Q: A phenylalanine on a target loop lies against the antibody's light chain, and the site spreads from that loop onto neighboring strands. The target is a MoaD/ThiS family protein from Chloroflexota, possibly just one domain, and the binder is an Fv.

Target: MQVNFYADLRPLAGGKTVDLNVSAPVTARQALASITRTRPALAEKIWTASGELYDHIHVFINGRQSVFLPQGMETPVQAEDTLDVFPPVGGGSER

Starting Fv: VH: EVQLQQSGPELVKPGASVKMSCKASGYDFDYSEMHWNKQSHGKSLEWIGYIFVVRDKTGYNHKFKGKATLTVDKSSSTAYMDVRTLTSEDSAVYYCGRELLGNSFYWGQGTTLTVSS VL: DVLMTQTPLSLPVSLGDQASISCRSSQTLLNISGINGLEWYLQKPGQSPKLLIYKASNRASGVPDRFSGSGSGTDFTLKISRVEAEDLGVYYCFQLLYLPYTFGGGTKLEIK

Here is the predicted structure of the unmutated complex.
Amino acid sequence: MQVNFYADLRPLAGGKTVDLNVSAPVTARQALASITRTRPALAEKIWTASGELYDHIHVFINGRQSVFLPQGMETPVQAEDTLDVFPPVGGGSER
Amino acid sequence: EVQLQQSGPELVKPGASVKMSCKASGYDFDYSEMHWNKQSHGKSLEWIGYIFVVRDKTGYNHKFKGKATLTVDKSSSTAYMDVRTLTSEDSAVYYCGRELLGNSFYWGQGTTLTVSS
Amino acid sequence: DVLMTQTPLSLPVSLGDQASISCRSSQTLLNISGINGLEWYLQKPGQSPKLLIYKASNRASGVPDRFSGSGSGTDFTLKISRVEAEDLGVYYCFQLLYLPYTFGGGTKLEIK
Repeated sequence: MQVNFYADLRPLAGGKTVDLNVSAPVTARQALASITRTRPALAEKIWTASGELYDHIHVFINGRQSVFLPQGMETPVQAEDTLDVFPPVGGGSER
Repeated sequence: EVQLQQSGPELVKPGASVKMSCKASGYDFDYSEMHWNKQSHGKSLEWIGYIFVVRDKTGYNHKFKGKATLTVDKSSSTAYMDVRTLTSEDSAVYYCGRELLGNSFYWGQGTTLTVSS
Repeated sequence: DVLMTQTPLSLPVSLGDQASISCRSSQTLLNISGINGLEWYLQKPGQSPKLLIYKASNRASGVPDRFSGSGSGTDFTLKISRVEAEDLGVYYCFQLLYLPYTFGGGTKLEIK
């Protein structure tokens, strides 16, 4: 499966895309955790000290934001699936 | 800061197609979803579909699959919706709206489509 | 499709009154992470809808604190503590957890 990183996450991931070989369904959380386990600088940007995803990190699972999926980051993913991982980004935000 | 400027009103005959536009400014267009909604006169809103801009990934309401087609031009920060095989039931105001990464929706001003014989 | 039922359909008020609008969904909108995929919009006559509340209870930027959203799962409420003239229009709830995303039928807030 492909996991794409954007903006200042790219240098920390070692490029734009990390290919993850999945032989069985895993969750989006498990896929992202697997990638960051060998990339400590990336892990520090993505995970809190308690191991939770930072609120300002936005994960898209096959083009949908994880926070608006019924299973969130626990959504099952397979080899054909894509994650897109965004840091805080510039432009107009509304809160 | 965020602006979604939609194309002007359309008056078309039944059976034709129309392509309306939504030009975005004030944010990073690639890092967003663009959504489209329909509002017939005096009625509630209906969600048509979305496009995840960076991947050109679309999702459609089953009611509009085959009726509406969503595309983007990243170089001009413009989203498009093509509505085909028009009937009087397609007469409505059509809104584009952007998803602000988990926090809110911004709406364009709407494009009025009138299908009249 | 998730059915969104708003009540009442019309809500006549006097300025300064409290107003309360109910929205019920045919399926839970609370996901596994504890997030409700529910929003509230106000559409004034001749205008596009404007976001008031996201994730059931969070006010959007620039929305006065007299607006509050509450509820979870299938039962949601929008409250306006002191209605002002600028609050008049049609209120919509909107779910964005299950495709297709769906709106409620609307509640018209009007002067009696």

How do they meet?

A: VL holds the loop around that phenylalanine, F68, while VH covers the strand residues Y6, H58, F60, D84 and F86. Every structure and binding effect here is inferred by computation, not observed. Binder residues carry VH or VL, numbered sequentially along each chain; unprefixed residues are the target's. Each mutant is compared with the template, the best design so far.

Q: What happens with VH E99S, VL Y54V and VL Y101L?

A: They are predicted to be tolerated, and the template stays. The short serine gives up VH E99's hydrogen bond to Q65, and the VL tyrosines only grazed the target. That bond seems dispensable in this setting.

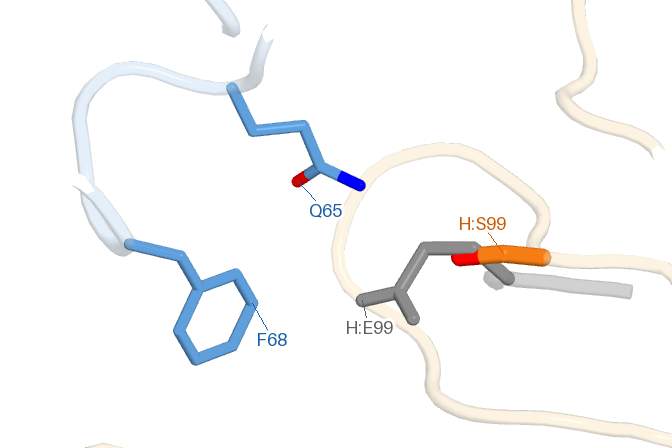
VH E99S near Q65 and F68, with the old side chain gray, the new one orange and target residues blue. Here and below, any dashes link polar atoms that lie close in one sampled model; the text follows the consensus of the predictions, so the two can differ.

Q: And VH L100Q and Y106L with VL G37K and Y54Q?

A: This mutant is predicted to bind far worse. None of the replaced residues has much target contact, yet the pose shifts, separating VH Y31 from Y6 and VH L101 from F60. A new salt bridge from VH E33 to R64 apparently cannot compensate. These positions may support the binding loops indirectly.

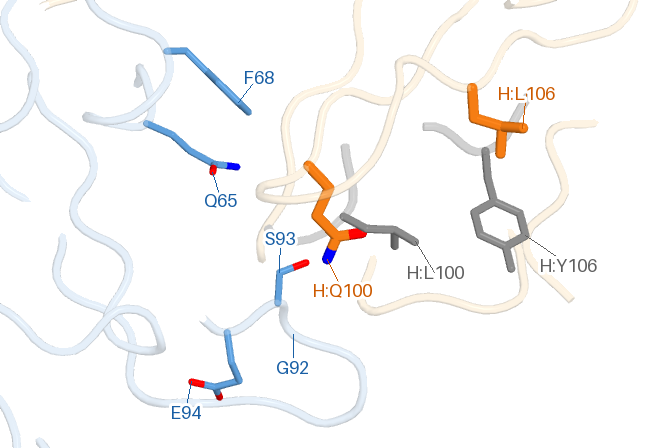
VH L100Q and Y106L, with Q65, F68 and G92 to E94.

Q: How about VH F52Y and K57Q?

A: The predicted effect is negative. In CDR-H2, VH F52 rests against F60, G63, D84 and F86. Tyrosine adds a hydrogen bond to D84 but loses F86, perhaps a poor exchange on this aromatic surface. VH position 57 only brushes N62 and G63 either way.

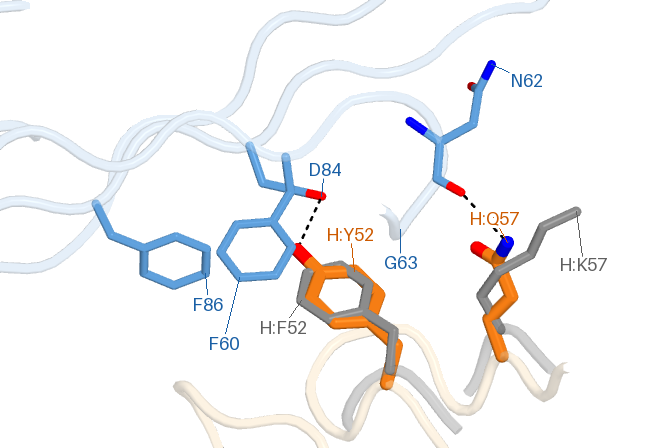
VH F52Y and K57Q beside F60, N62, G63, D84 and F86.

Q: What of VH Y31M, F52H and N103Y with VL I32H?

A: The combination is predicted to be very damaging. No reliable pose emerges, so the new contacts are unknown. It replaces VH Y31 and F52, which both touch F86, and VL I32, which lies along P70, Q71 and E74. Disturbing both halves of the interface may be too much.

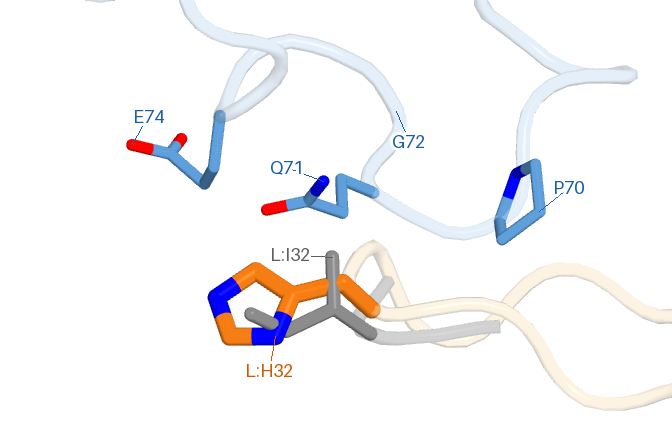
VL I32H with P70, Q71, G72 and E74.

Q: What do VH L101F and VL Y98H do?

A: The mutant is predicted to bind better and becomes the template. In CDR-H3, phenylalanine keeps leucine's partners, H58, F60 and V89, while the VL histidine largely lets go of P70. A broad ring plausibly covers that patch more fully, though neither substitution is tested alone.

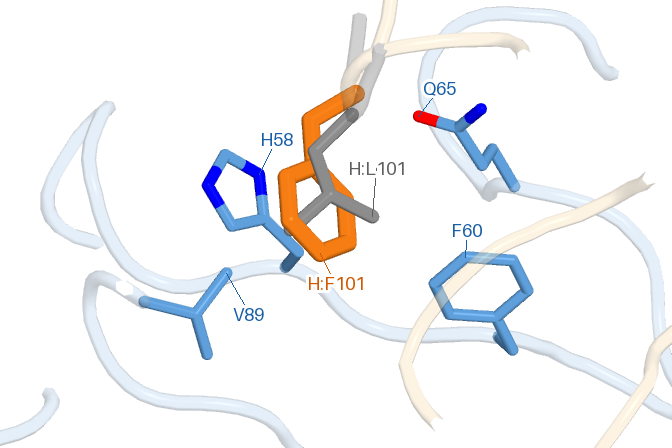
VH L101F among H58, F60, Q65 and V89.

Q: And VH F52H, L100N and F101T with VL L97Y?

A: The predicted effect is strongly negative, and no dependable pose is found. Both phenylalanines that meet F60 become smaller and more polar, while a bulkier residue replaces VL L97 against F68, L69 and P70. Lost hydrophobic packing is a plausible cause.

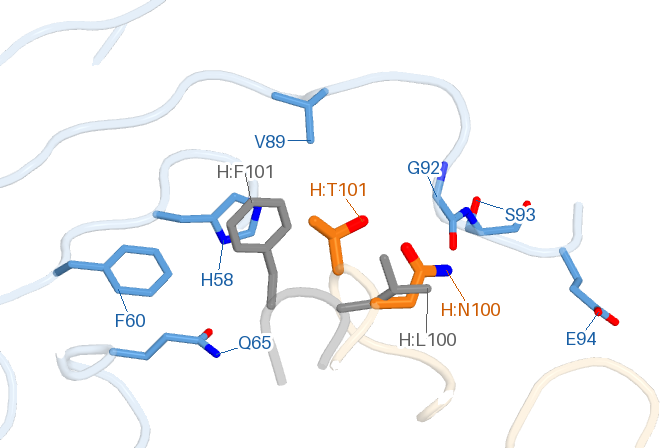
VH F101T and L100N laid onto the template's pose, with H58, F60, Q65, V89 and G92 to E94.

Q: What about VH E33T, R55K, K57R and E99Q?

A: These are predicted to be advantageous, and all carry forward. VH R57 gains a hydrogen bond to the N62 backbone, and VH K55 still touches D84. VH T33 retreats from F60, and VH Q99 drops the bond to Q65. Elsewhere, VH Y50 trades its G63 bond for packing against R64, VL Y101 hydrogen-bonds to R64, and VH F101 loses V89. Arginine's reach may help, as may removing two charges that are costly to bury.

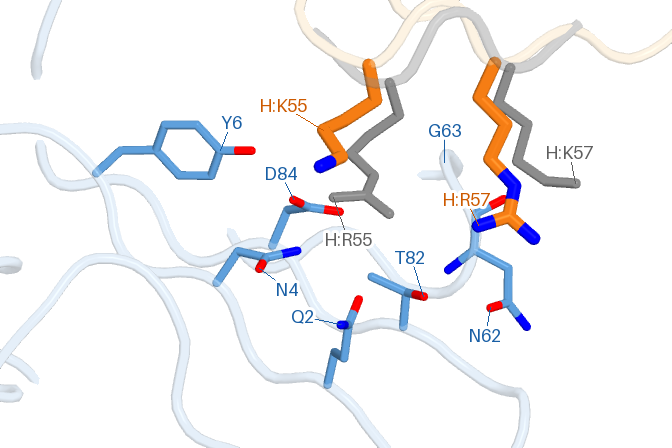
VH R55K and K57R with N4, Y6, N62, G63 and D84.

Q: What comes of VH D28T with VL L30Q and I35V?

A: Predicted binding is essentially unchanged, so the template stands. Valine meets V67 just as isoleucine does, suggesting that a smaller hydrophobic group suffices. VH position 28 only skims G90, and VL position 30 has no lasting contact.

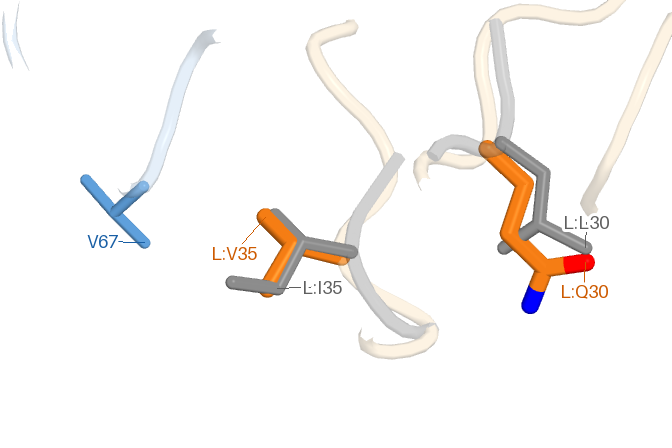
VL I35V and L30Q, with V67.

Q: And VH F52Y with G102Y?

A: Together they are predicted to bind much worse. The pose moves: VH Y52 hydrogen-bonds to D84 but leaves F60 and F86, and VH Y102 lies against H58 without glycine's backbone bond to Q65. VH Y31 also loses V89, and VH V54 loses Y6. Again, a hydroxyl at VH position 52 coincides with poorer aromatic packing.

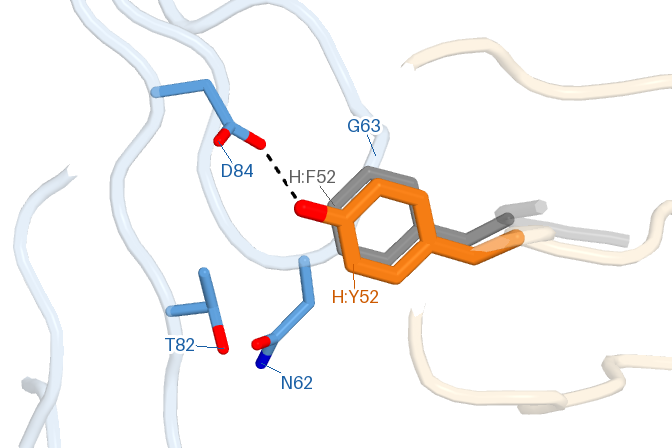
VH F52Y, with the old binder laid onto the new pose, near N62, G63, T82 and D84.

Q: How do VH D28T, K55R and F105G fare?

A: The predicted effect is positive, making this the template. The restored arginine forms a salt bridge with D84 and a hydrogen bond to Y6, where lysine merely touched D84. VH F101 also regains V89. VH T28 stays peripheral, and VH position 105 has no steady contact before or after. Arginine's branched, charged tip is the likeliest explanation, although the other substitutions may contribute.

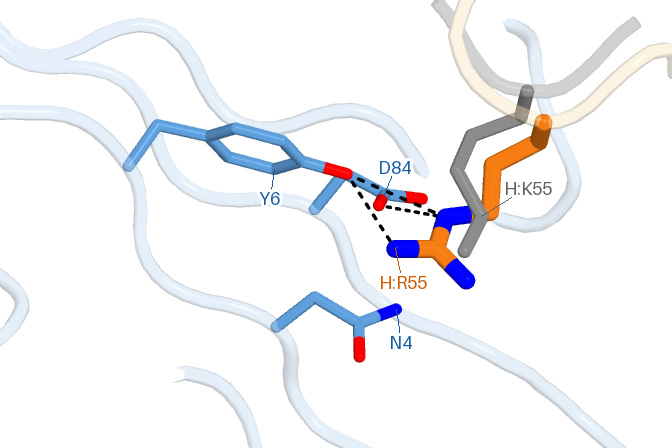
VH K55R beside N4, Y6 and D84.

Q: What about VH Y50F and G102Y with VL G37S?

A: They are predicted to be tolerated, without displacing the template. VH F50 still lies against R64, so the hydroxyl seems unnecessary. VH Y102 exchanges the Q65 bond for one to the target's D55 backbone and contacts H58, V67, F68 and R95. VL S37 reaches F68 as VL K55 leaves it. Since tyrosine fits here, suspicion for the earlier pose shift falls more on VH F52Y.

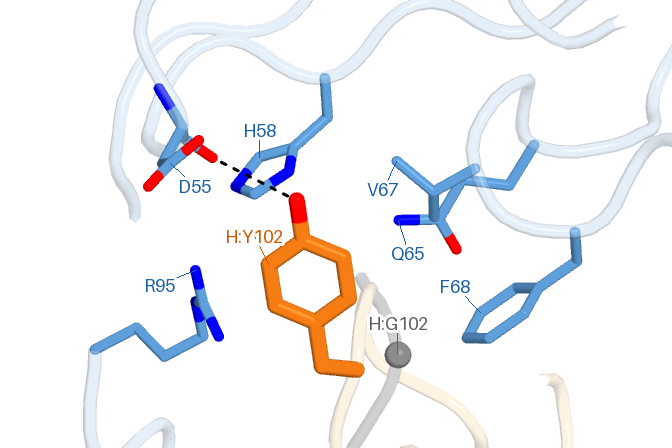
VH G102Y with D55, H58, Q65, V67, F68 and R95.

Q: And VH Y31N, F52L and F101N with VL I32L?

A: This mutant is predicted to bind far worse. VH N31 loses Y6 and V89, VH L52 loses D84 and F86, and VH N101 keeps only H58, albeit with a hydrogen bond. VL L32 retains the backbone bond to P70 but misses E74. The new polar contacts seem unable to replace the rings.

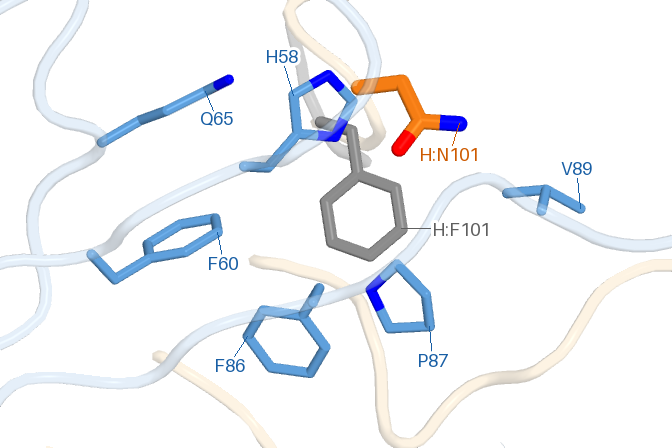
VH F101N with H58, F60, Q65, F86, P87 and V89.

Q: What follows from VH Y50I and R55N with VL G37L?

A: The set is predicted to be severely damaging. Short, neutral VH N55 loses the D84 salt bridge and Y6 bond, and VH I50 scarcely reaches R64. VL L37 gains F68, but VH F101 loses F60 and F86, and VH G102 its Q65 bond. Extra bulk near F68 may unseat CDR-H3, compounding the CDR-H2 losses.

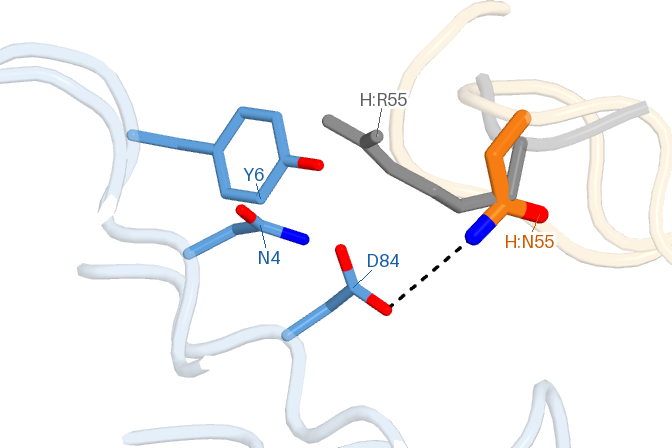
VH R55N near N4, Y6 and D84.

Q: How about VL G37S and K55N?

A: The predicted effect is neutral, and the template is kept. Asparagine withdraws from F68, which lysine lay against, and serine just grazes V67 and F68. The lysine contact appears expendable, perhaps because VL L96 and L97 also cover that ring.

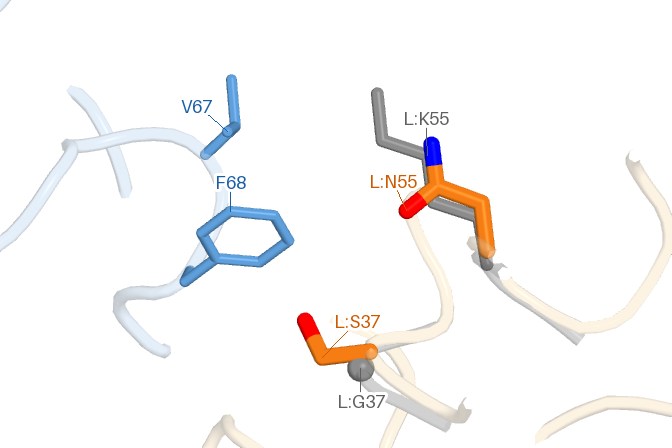
VL K55N and G37S beside V67 and F68.

Q: And VH T33D, R55Q and F101Y with VL L97I?

A: Much worse binding is predicted, though most contacts survive. VH Q55 hydrogen-bonds to Y6 and D84 but cannot form a salt bridge. VH Y101 keeps phenylalanine's partners, VL I97 loses L69, and VH D33 puts a charge near F60. The lost ion pair and added polarity may matter, but the contacts do not fully explain so large a drop.

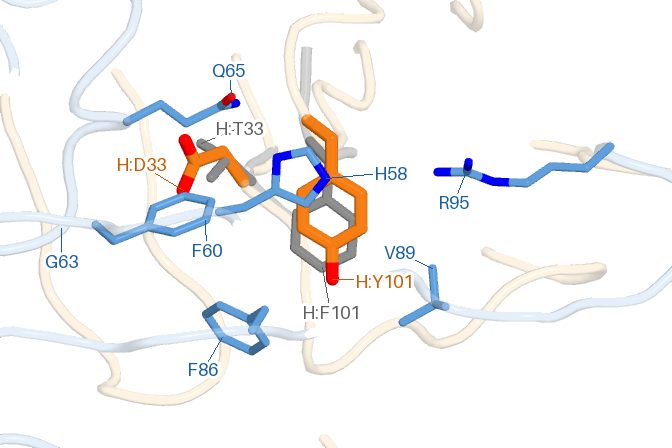
VH F101Y and T33D with H58, F60, G63, Q65, F86, V89 and R95.

Q: What do VH Y31E and R98K do?

A: The predicted effect is negative. In CDR-H1, glutamate keeps F86 but loses tyrosine's contacts with Y6 and V89, and a carboxylate probably suits that nonpolar surface poorly. VH position 98 has no steady target contact with either side chain, so any effect there is likely indirect.

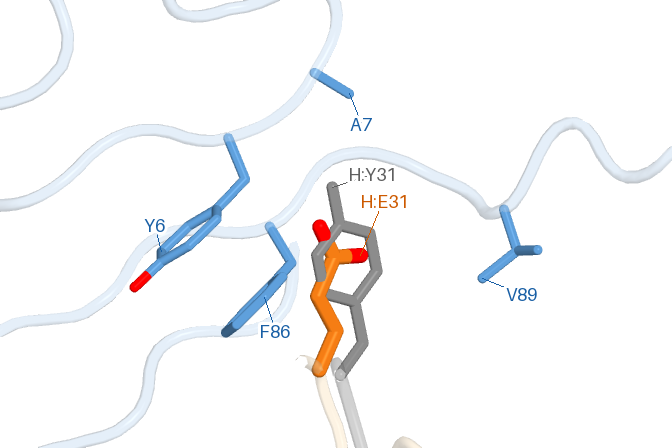
VH Y31E with Y6, A7, F86 and V89.

Q: Which design is best overall?

A: The standing template, which is predicted to bind far better than the start and has a confidently modelled interface. It carries VH D28T, E33T, K57R, E99Q, L101F and F105G, plus VL Y98H, with VH R55 restored.

Final Fv: VH: EVQLQQSGPELVKPGASVKMSCKASGYTFDYSTMHWNKQSHGKSLEWIGYIFVVRDRTGYNHKFKGKATLTVDKSSSTAYMDVRTLTSEDSAVYYCGRQLFGNSGYWGQGTTLTVSS VL: DVLMTQTPLSLPVSLGDQASISCRSSQTLLNISGINGLEWYLQKPGQSPKLLIYKASNRASGVPDRFSGSGSGTDFTLKISRVEAEDLGVYYCFQLLHLPYTFGGGTKLEIK

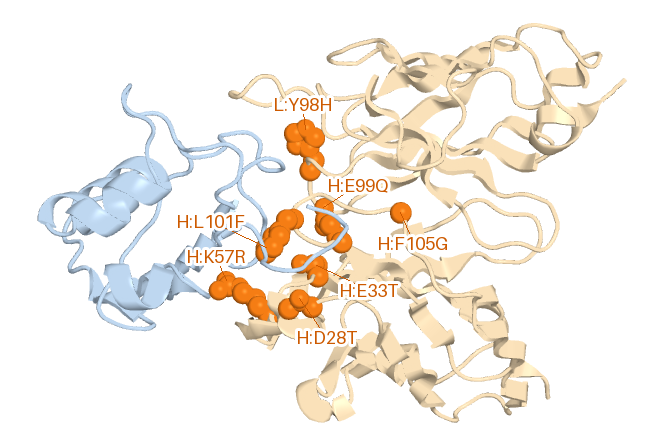
The final complex, with the target pale blue, the binder pale orange and side chains that differ from the start as orange spheres.

Q: What does this target want from a binder?

A: The predictions favor aromatic cover over Y6, H58, F60, F86 and V89, supplied by VH Y31, F52 and F101. Beside it, they favor VH R55 pairing with D84, VH R57 reaching the N62 backbone, and a ring at VH position 50 against R64. The loop from R64 to P70 takes backbone hydrogen bonds from VL N31, I32 and L97, with aliphatic packing from VL I35, L96 and L97.

Substitutions always come in groups, so individual preferences remain inferences. With that limit, the predictions argue against shrinking the central aromatics or making them more polar, against a neutral residue opposite D84, and against large side chains at VL position 37. They also discourage trading packing for an extra hydrogen bond.